# Fitting a helical minibinder to ribonuclease VapC

This site on ribonuclease VapC, from an Actinomycetota bacterium, mixes leucines, isoleucines and valines with exposed acids, bases and amides. A binder has to cover the greasy surface without stranding the polar groups beside it. All structures and binding outcomes here are computed, and none has been tested experimentally.

The target: MFMLDTNVLIALQKGDQEVARKLSTLNQESVGISSIVELEFRAGLIRETADSRSYQIGHAILDSVRVYPFDSSAATSGARLKLLSKNSNKMDTLIAAHAIAMGRVLVTNNTKDFENIPGLKLDNWAE

The 86-residue starting binder: MEEEFKKEVIELLKEFYKNKNKEAKDKVVEKVANYFGFDGEKQKLLASRLEKSYKKAKSKKEVDKAIKEFEESLELAIIFNNLRNR

The two are predicted to dock like this:
């Protein structure tokens, strides 16, 4: 049961074969993204020209990936993390809170951004 | 089945680029929409993107690149579609 961080989607968009291969080998596991990750990824796509490869591939990802709404359970998890952390990166905190609330492994290319968050399960498919 | 779907779409896409064949474009939109369960709004967006891509691709090299990029998009879409279990 996996949730993907924004940098994983960016890697797929840029043609990362290791992440794509890992996704294609998963059997009966659900994979999705937080609506917070969707927000970040869409913000990047708005800056792309509509005829670019990045725009086309990025929208193909968003049209196909399962998106989980950031709900009250995720918000409760986030409130607990804010009590325990001085973390200034609010998006990373929300993404972590959502993964914790759903009991899912957060897949990220930069585990250092998340390594000190209690209760968070991490994986890195780039290495 | 996935491989057959991809091959059929790519052949229709080549036909679209070769002659600006509206029937081929419509079939691409239909096949992709049926495969992924796209509604009418997503179908219109896909049709619009195909028209824009055609207008931008002036040379054989640019056409080949546009087709390859569309295929890359399909491959990722298929991967995520399979993981949705629907």
């Amino acid at each position: 049961m996996f949730m993907l961080d924004t940098n994983v989607l960016i890697a797929l968009q840029k043609g990362d074969q290791e992440v794509a291969r890992k996704l294609s080998t998963l059997n009966q596991e659900s994979v999705g993204i937080s609506s917070i990750v969707e927000l970040e990824f869409r913000a990047g796509l708005i800056r792309e020209t509509a005829d670019s490869r990045s725009y086309q591939i990025g929208h193909a990802i968003l049209d196909s990936v399962r998106v989980y709404p950031f709900d009250s359970s995720a918000a409760t998890s986030g409130a607990r993390l804010k009590l325990l952390s001085k973390n200034s990166n609010k998006m990373d905190t929300l993404i972590a809170a959502h993964a914790i609330a759903m009991g899912r492994v957060l897949v990220t290319n930069n585990t250092k951004d998340f390594e000190n968050i209690p209760g968070l399960k991490l994986d890195n498919w780039a290495e | 089945m996935e491989e057959e779907f991809k091959k059929e779409v790519i052949e229709l896409l080549k036909e679209f680029y070769k002659n600006k064949n509206k029937e081929a474009k419509d079939k691409v939109v239909e096949k992709v929409a049926n495969y992924f369960g796209f509604d009418g709004e997503k179908q219109k967006l896909l049709a619009s993107r195909l028209e824009k891509s055609y207008k931008k691709a002036k040379s054989k090299k640019e056409v080949d690149k546009a087709i390859k990029e569309f295929e890359e998009s399909l491959e990722l879409a298929i991967i995520f579609n399979n993981l949705r279990n629907r």

Every change is in the binder, and each mutant is built on and compared with the reference, the best design so far.

## Helix 4 and its polar flanks

Initially, the binder's helix 4 lays Leu76, Ile79, Phe80 and Leu83 across the target's hydrophobic patch, while helix 3 supplies salt bridges.

The Glu11Lys/Glu69Asp/Asn81Tyr/Arg84Lys changes seem to hurt predicted binding. No reliable pose emerges. In the reference, Glu69 rests against the target's Arg53, and Arg84 hydrogen-bonds to the backbone of its Ser64 and Val65. Shorter replacements may not reach, though no change is isolated.

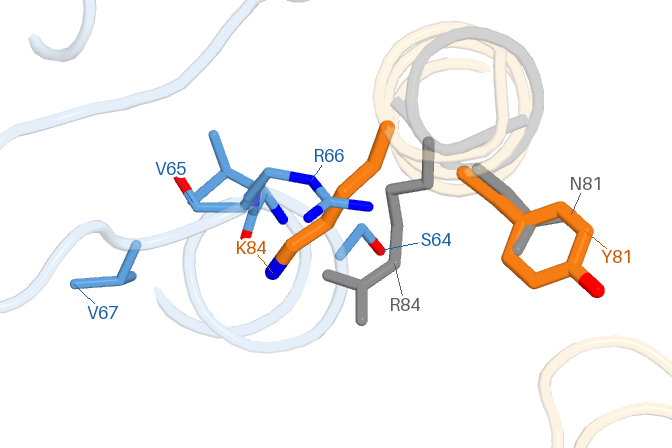
Arg84Lys and Asn81Tyr overlaid on the reference pose near target Ser64 to Val67, with old side chains gray, new ones orange and target residues blue. Each close-up shows one of several predicted models, with close polar atoms joined by dashes; the text goes by what most predictions agree on, which may be fewer bonds.

The modelled interaction between the target and the Lys56Arg/Leu76Phe/Ile79Gly/Arg84Tyr mutant suffers. Its placement is uncertain. Glycine removes the side chain that covered the target's Leu23 and Ser24, and can destabilize a helix, making it one plausible culprit.

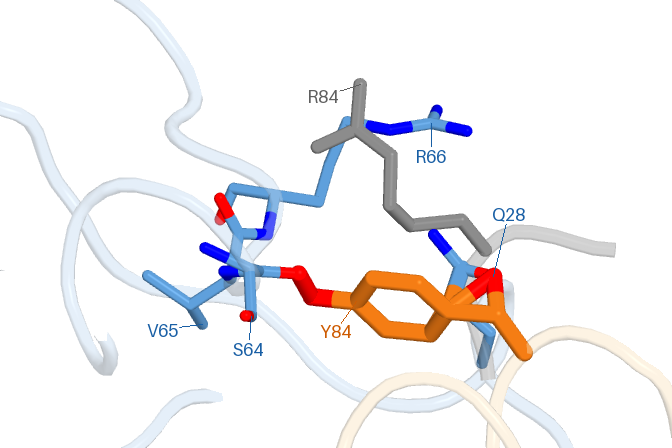
Arg84Tyr with target Gln28, Ser64, Val65 and Arg66.

Glu69Arg/Glu72Phe/Leu76Phe/Arg84Lys appears to impair predicted binding. No pose is trustworthy, but both acids beside the target's Arg53 are gone, including the salt-bridging Glu72, and Arg69 could repel it.

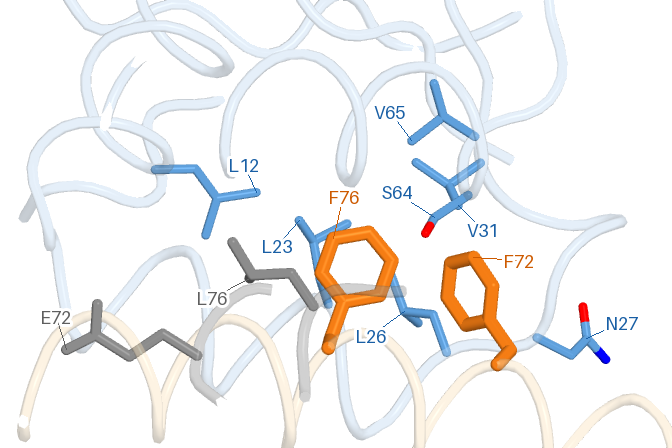
Leu76Phe and Glu72Phe with target Leu12, Leu23, Val31 and Val65.

In this model, Ser73Arg/Leu76Phe/Ala77Lys/Arg84Glu appears to leave the binder worse at binding. The docking is unresolved. Ser73 and Ala77 only graze the target around its Ala60, so long, charged replacements may crowd that face.

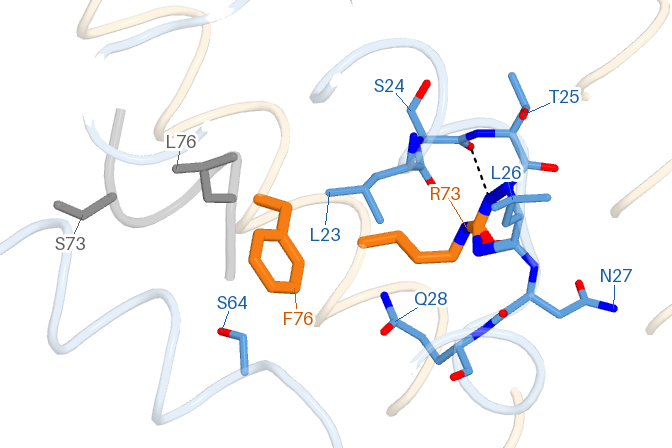
Leu76Phe and Ser73Arg with target Leu23 to Gln28 and Ser64.

The Arg49Tyr/Lys56Arg/Glu69Gln/Phe70Leu changes seem to weaken predicted binding. There is no dependable pose to inspect, although tyrosine cannot reproduce Arg49's salt bridge to the target's Asp63.

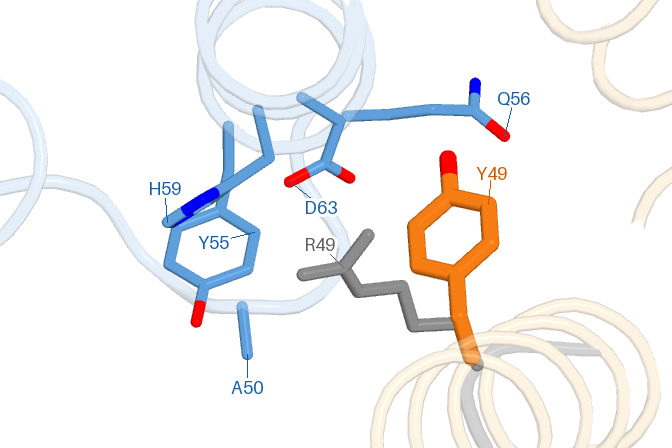
Arg49Tyr overlaid on the reference pose near target Gln56, His59 and Asp63.

## The hydrophobic patch and the helix 3 edge

The predicted interaction with the Phe80Leu mutant benefits greatly. Phenylalanine touches the target's Leu4, Leu12, Leu23, Ile61, Ser64 and Val65. Leucine settles on its Ala60, Ile61 and Ser64, with a backbone hydrogen bond to Ser64.

The whole pose shifts. The binder's Lys56 leaves the target's Asp51, while the binder's Leu45 gains packing on target Ala50 and Asp51 and a backbone hydrogen bond to Gln56. Leucine plausibly lets the helices seat better, despite touching less itself. This mutant becomes the reference.

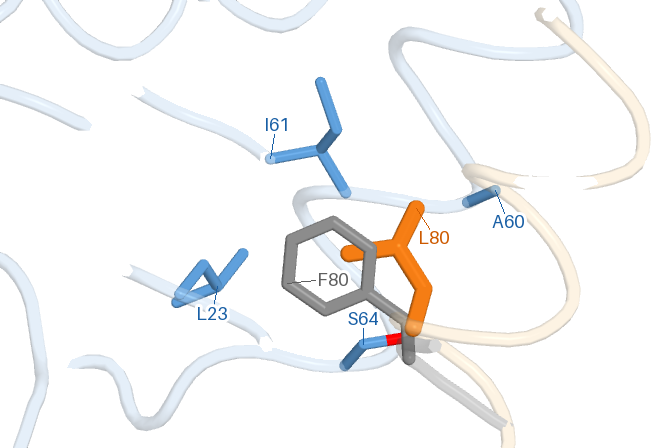
Phe80Leu with target Leu23, Ala60, Ile61 and Ser64, the old binder overlaid on the new pose.

Ile79Val/Leu80Met/Leu83Tyr/Arg84Gln appears to impair predicted binding severely. No convincing pose remains. Ile79, Leu80 and Leu83 form a continuous hydrophobic face, and reshaping them together may spoil its fit.

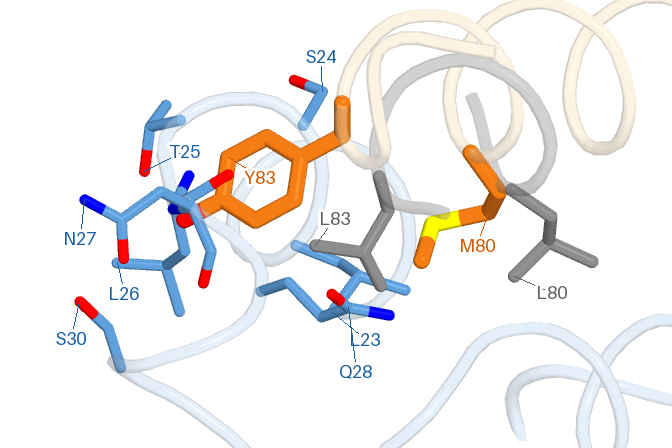
Leu80Met and Leu83Tyr overlaid on the reference pose near target Leu23 to Gln28.

In this model, Leu46Phe appears to leave the binder much worse at binding. Leucine only brushes the target's Gln56, and phenylalanine makes no lasting contact. Nearby, the binder's Leu45 loses its hold on target Ala50 and Gln56, and Ser48 loses its hydrogen bond to target Asp51. The ring probably disturbs helix 3 indirectly.

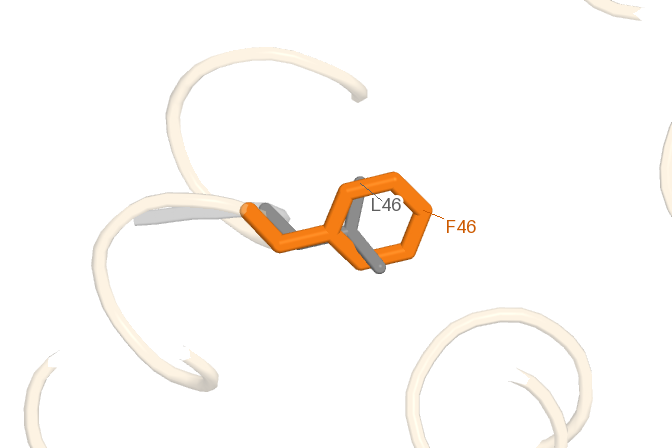
Leu46Phe, the old binder overlaid on the new pose, with no target residue close enough to draw.

The Arg49His/Ser73Lys/Leu76Ala/Arg86Glu changes seem to hurt predicted binding badly. The complex is poorly defined. In the reference, Arg49 hydrogen-bonds to the target's Gln56, Ser73 to its Arg53, and Leu76 covers its Leu12. Histidine and alanine have less reach, and Lys73 would bring like charges together.

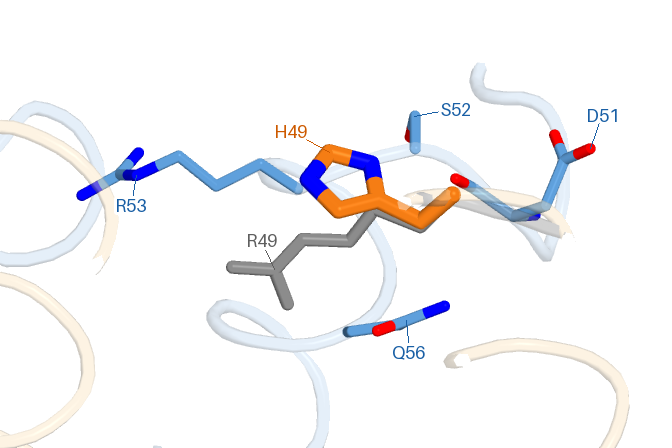
Arg49His overlaid on the reference pose near target Asp51, Ser52, Arg53 and Gln56.

The computed interaction with the Gln43Lys/Leu45Ile/Ser48Tyr/Leu83Phe mutant suffers greatly. Phe83 keeps leucine's partners and adds the target's Leu26, Ser64 and Val65. On helix 3, however, Ile45 lacks the backbone hydrogen bond to target Gln56, and Tyr48 lacks serine's bond to target Asp51. The binder's Lys52 also loses its salt bridge there. These polar losses may outweigh the extra packing.

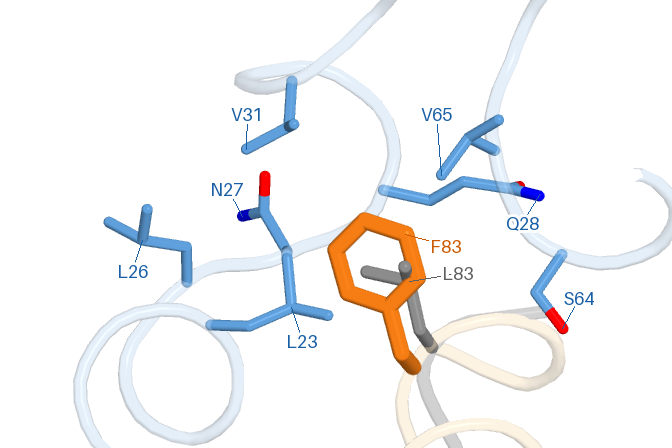
Leu83Phe with target Leu23, Leu26, Val31, Ser64 and Val65.

## The C-terminal end of helix 4

Arg84Gln appears to impair predicted binding. Glutamine still lies against the target's Ser64 and adds a hydrogen bond to the backbone of its Asp63, so the contacts don't explain the decline. Losing positive charge near that acid might matter.

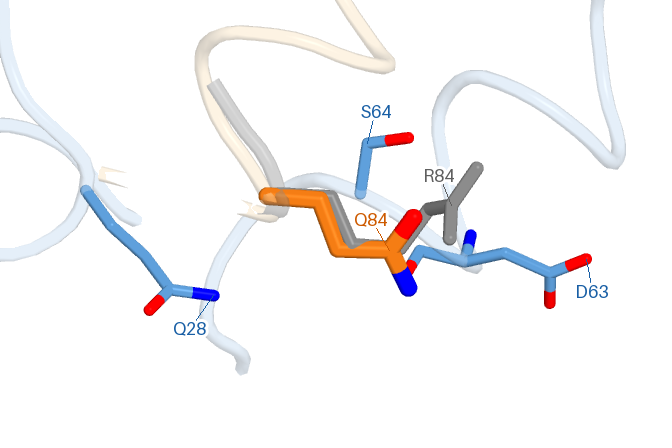
Arg84Gln with target Gln28, Asp63 and Ser64.

In this model, Arg49Tyr/Leu76Ile/Leu83Tyr/Arg86Lys appears to leave the binder about as good at binding as before. Ile76 keeps the target's Leu12 and adds its Gly15. Tyr83 gives up target Val31 but bonds through its backbone to Gln28, and Lys86 bonds to the target backbone at Ser24 and Leu26. Tyr49 loses the hydrogen bond to target Gln56. Gains and losses may cancel, and the reference stays.

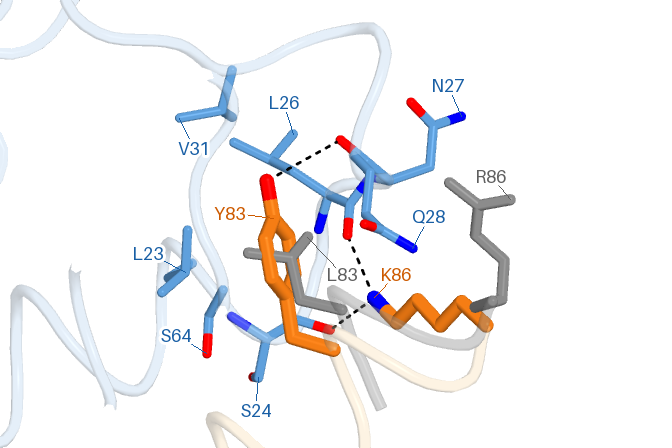
Leu83Tyr and Arg86Lys with target Leu23, Ser24, Leu26 and Gln28.

The Leu80Ser change seems to hurt predicted binding drastically. The binder no longer finds a clear pose. Small, polar serine presumably cannot replace leucine's cover over the target's Ala60 and Ile61.

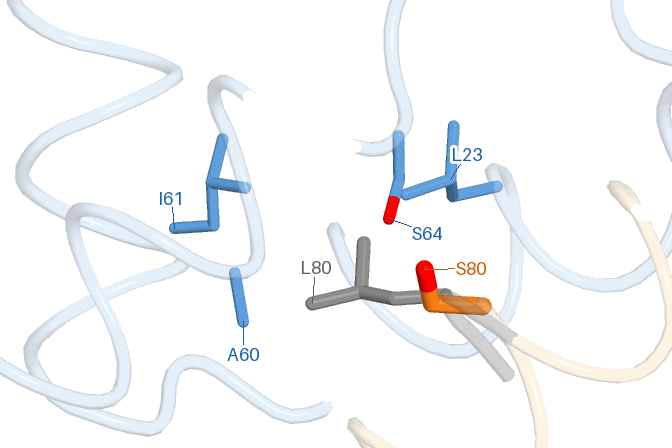
Leu80Ser overlaid on the reference pose near target Leu23, Ala60, Ile61 and Ser64.

The modelled interaction with the Leu76Ser/Asn81Phe/Leu83Met/Arg86Phe mutant suffers heavily. Its docking is ambiguous. Serine strips hydrophobic cover from the target's Leu12, while Phe81 and Phe86 add greasy bulk where the reference makes little or no contact.

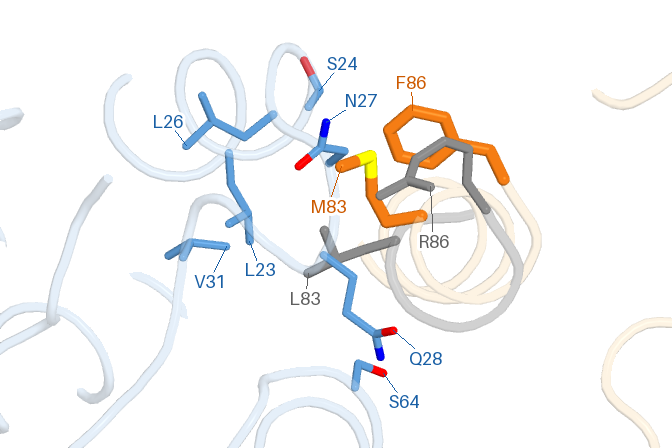
Leu83Met and Arg86Phe overlaid on the reference pose near target Leu23, Asn27, Gln28 and Val31.

Leu46Phe/Arg49Trp/Leu83Ile/Arg86Trp appears to impair predicted binding sharply. No credible pose results. Leu46Phe is already costly alone on this reference, and Trp49 puts a bulky ring where arginine meets the target's polar Asp51, Arg53 and Gln56.

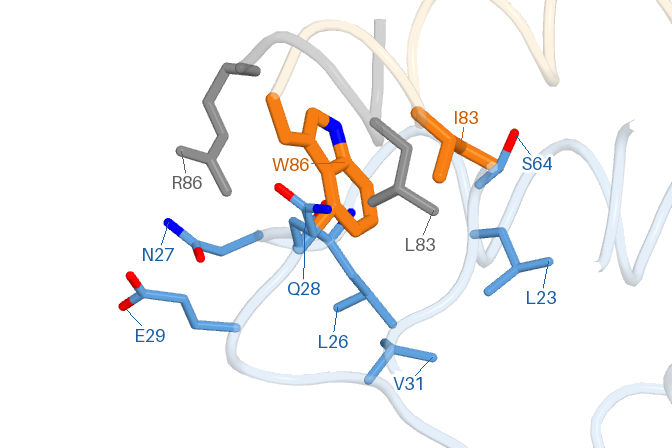
Leu83Ile and Arg86Trp with target Leu23, Asn27, Gln28 and Glu29.

In this model, Met1Ser/Ser53Ile/Leu83Phe/Arg84Lys appears to leave the binder better at binding. Phe83 again extends onto the target's Leu26, Ser64 and Val65, this time with binder Leu45 and Ser48 unchanged. Lys84 retains the positive charge and the contact with target Ser64, while binder positions 1 and 53 stay off the interface. The broader ring is a likely contributor, though it is never tested alone. All four changes enter the reference.

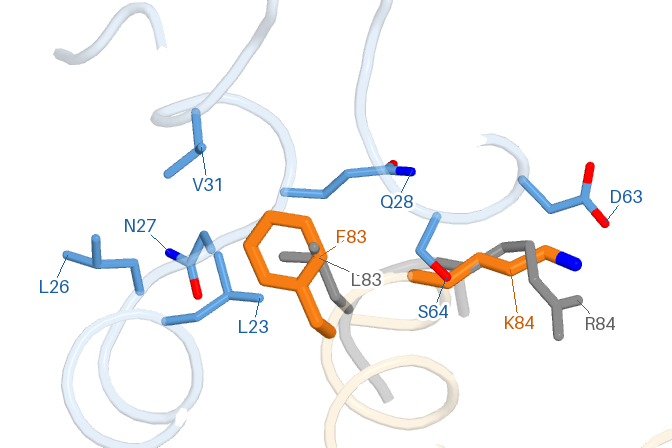
Leu83Phe and Arg84Lys with target Leu23, Leu26, Val31 and Ser64.

## Around the target's Arg53

The Leu13Ala/Leu46Phe/Glu72Met/Ser73Asp changes seem to help predicted binding. Asp73 replaces serine's hydrogen bond to the target's Arg53 with a salt bridge and keeps contact with its Ile57. Met72 reaches target Gly15, where glutamate had no stable partner in this pose. The binder's Arg49 also loses a close like-charge approach to target Arg53.

Better charge pairing is a reasonable explanation. Ala13 stays off the interface and Phe46 only skims target Gln56, so the contacts don't show why that ring is now tolerated. All four changes carry forward.

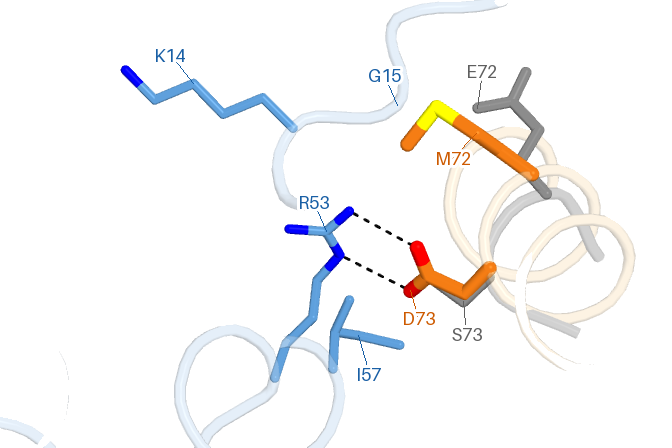
Ser73Asp and Glu72Met with target Lys14, Gly15, Arg53 and Ile57.

The predicted interaction with the Lys52Leu/Glu69Arg/Leu80Val/Arg86Leu mutant suffers severely. No pose is reliable. The changes remove Lys52's salt bridge to target Asp51, Glu69's to target Arg53, and Arg86's hydrogen bond to the target backbone at Ser24. Valine also shortens the central side chain at position 80.

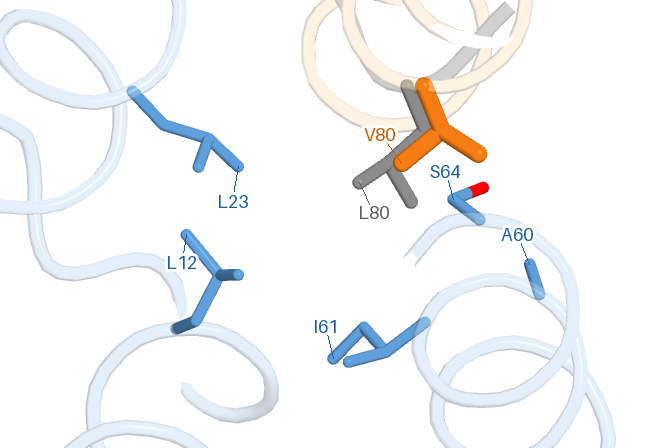
Leu80Val overlaid on the reference pose near target Leu23, Ala60, Ile61 and Ser64.

Arg49Ala appears to impair predicted binding. Arginine lies along the target's Ser52, Arg53 and Gln56, hydrogen-bonding to the last, whereas alanine touches only its Asp51. The salt bridge from binder Glu69 to target Arg53 disappears too, suggesting that a long side chain helps organize this corner.

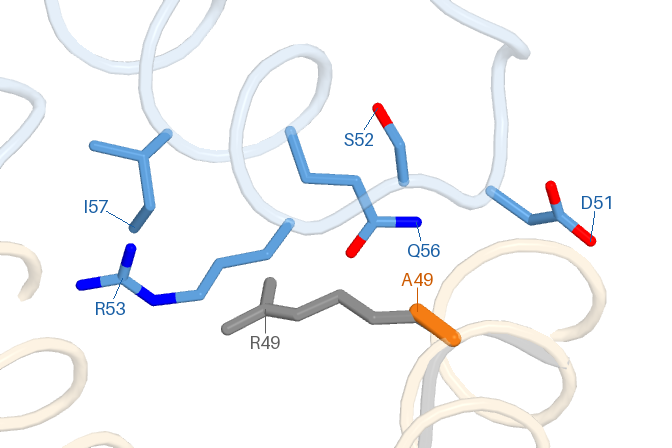
Arg49Ala with target Asp51, Ser52, Arg53 and Gln56.

## What this target wants

The best design combines Met1Ser/Leu13Ala/Leu46Phe/Ser53Ile/Glu72Met/Ser73Asp/Phe80Leu/Leu83Phe/Arg84Lys. Its interface is modelled with confidence, and it is predicted to bind far better than the starting binder.

Its sequence: SEEEFKKEVIELAKEFYKNKNKEAKDKVVEKVANYFGFDGEKQKLFASRLEKIYKKAKSKKEVDKAIKEFEMDLELAIILNNFKNR

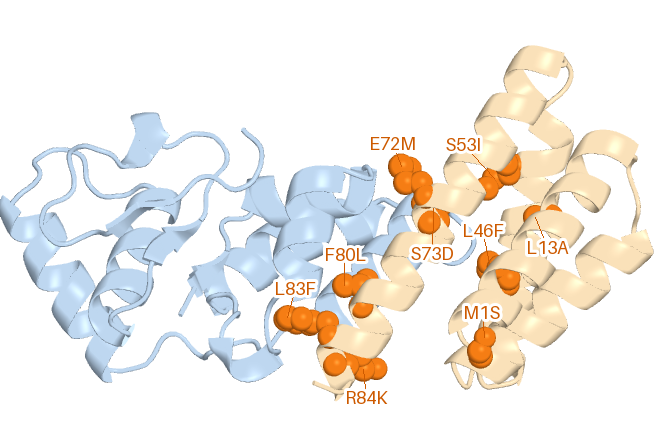
The final complex, with the target pale blue, the binder pale orange and side chains that differ from the start as orange spheres.

The predictions favor a fitted hydrophobic stripe on the binder's helix 4. Leucine at 80, over the target's Ala60 and Ile61, has the clearest support, beating both phenylalanine and serine in single changes. Around it, the best design uses aliphatic side chains at 76 and 79, facing target Leu12 and Ala20, and phenylalanine at 83, spanning target Leu23, Val31 and Val65.

At the edges, they favor complementary polar groups: binder Glu69 and Asp73 for the target's Arg53, Ser48 and Lys52 for its Asp51, and Arg49 and the Leu45 backbone for its Gln56. A basic side chain at 84 also seems preferred.

They argue against small polar residues in the stripe, positive charges at 69 or 73, and truncating Arg49, although the evidence at 69, 73 and 76 comes only from combined changes. Bulk at 46 depends on its context, and extra packing is not expected to pay when it comes with the loss of helix 3's polar contacts.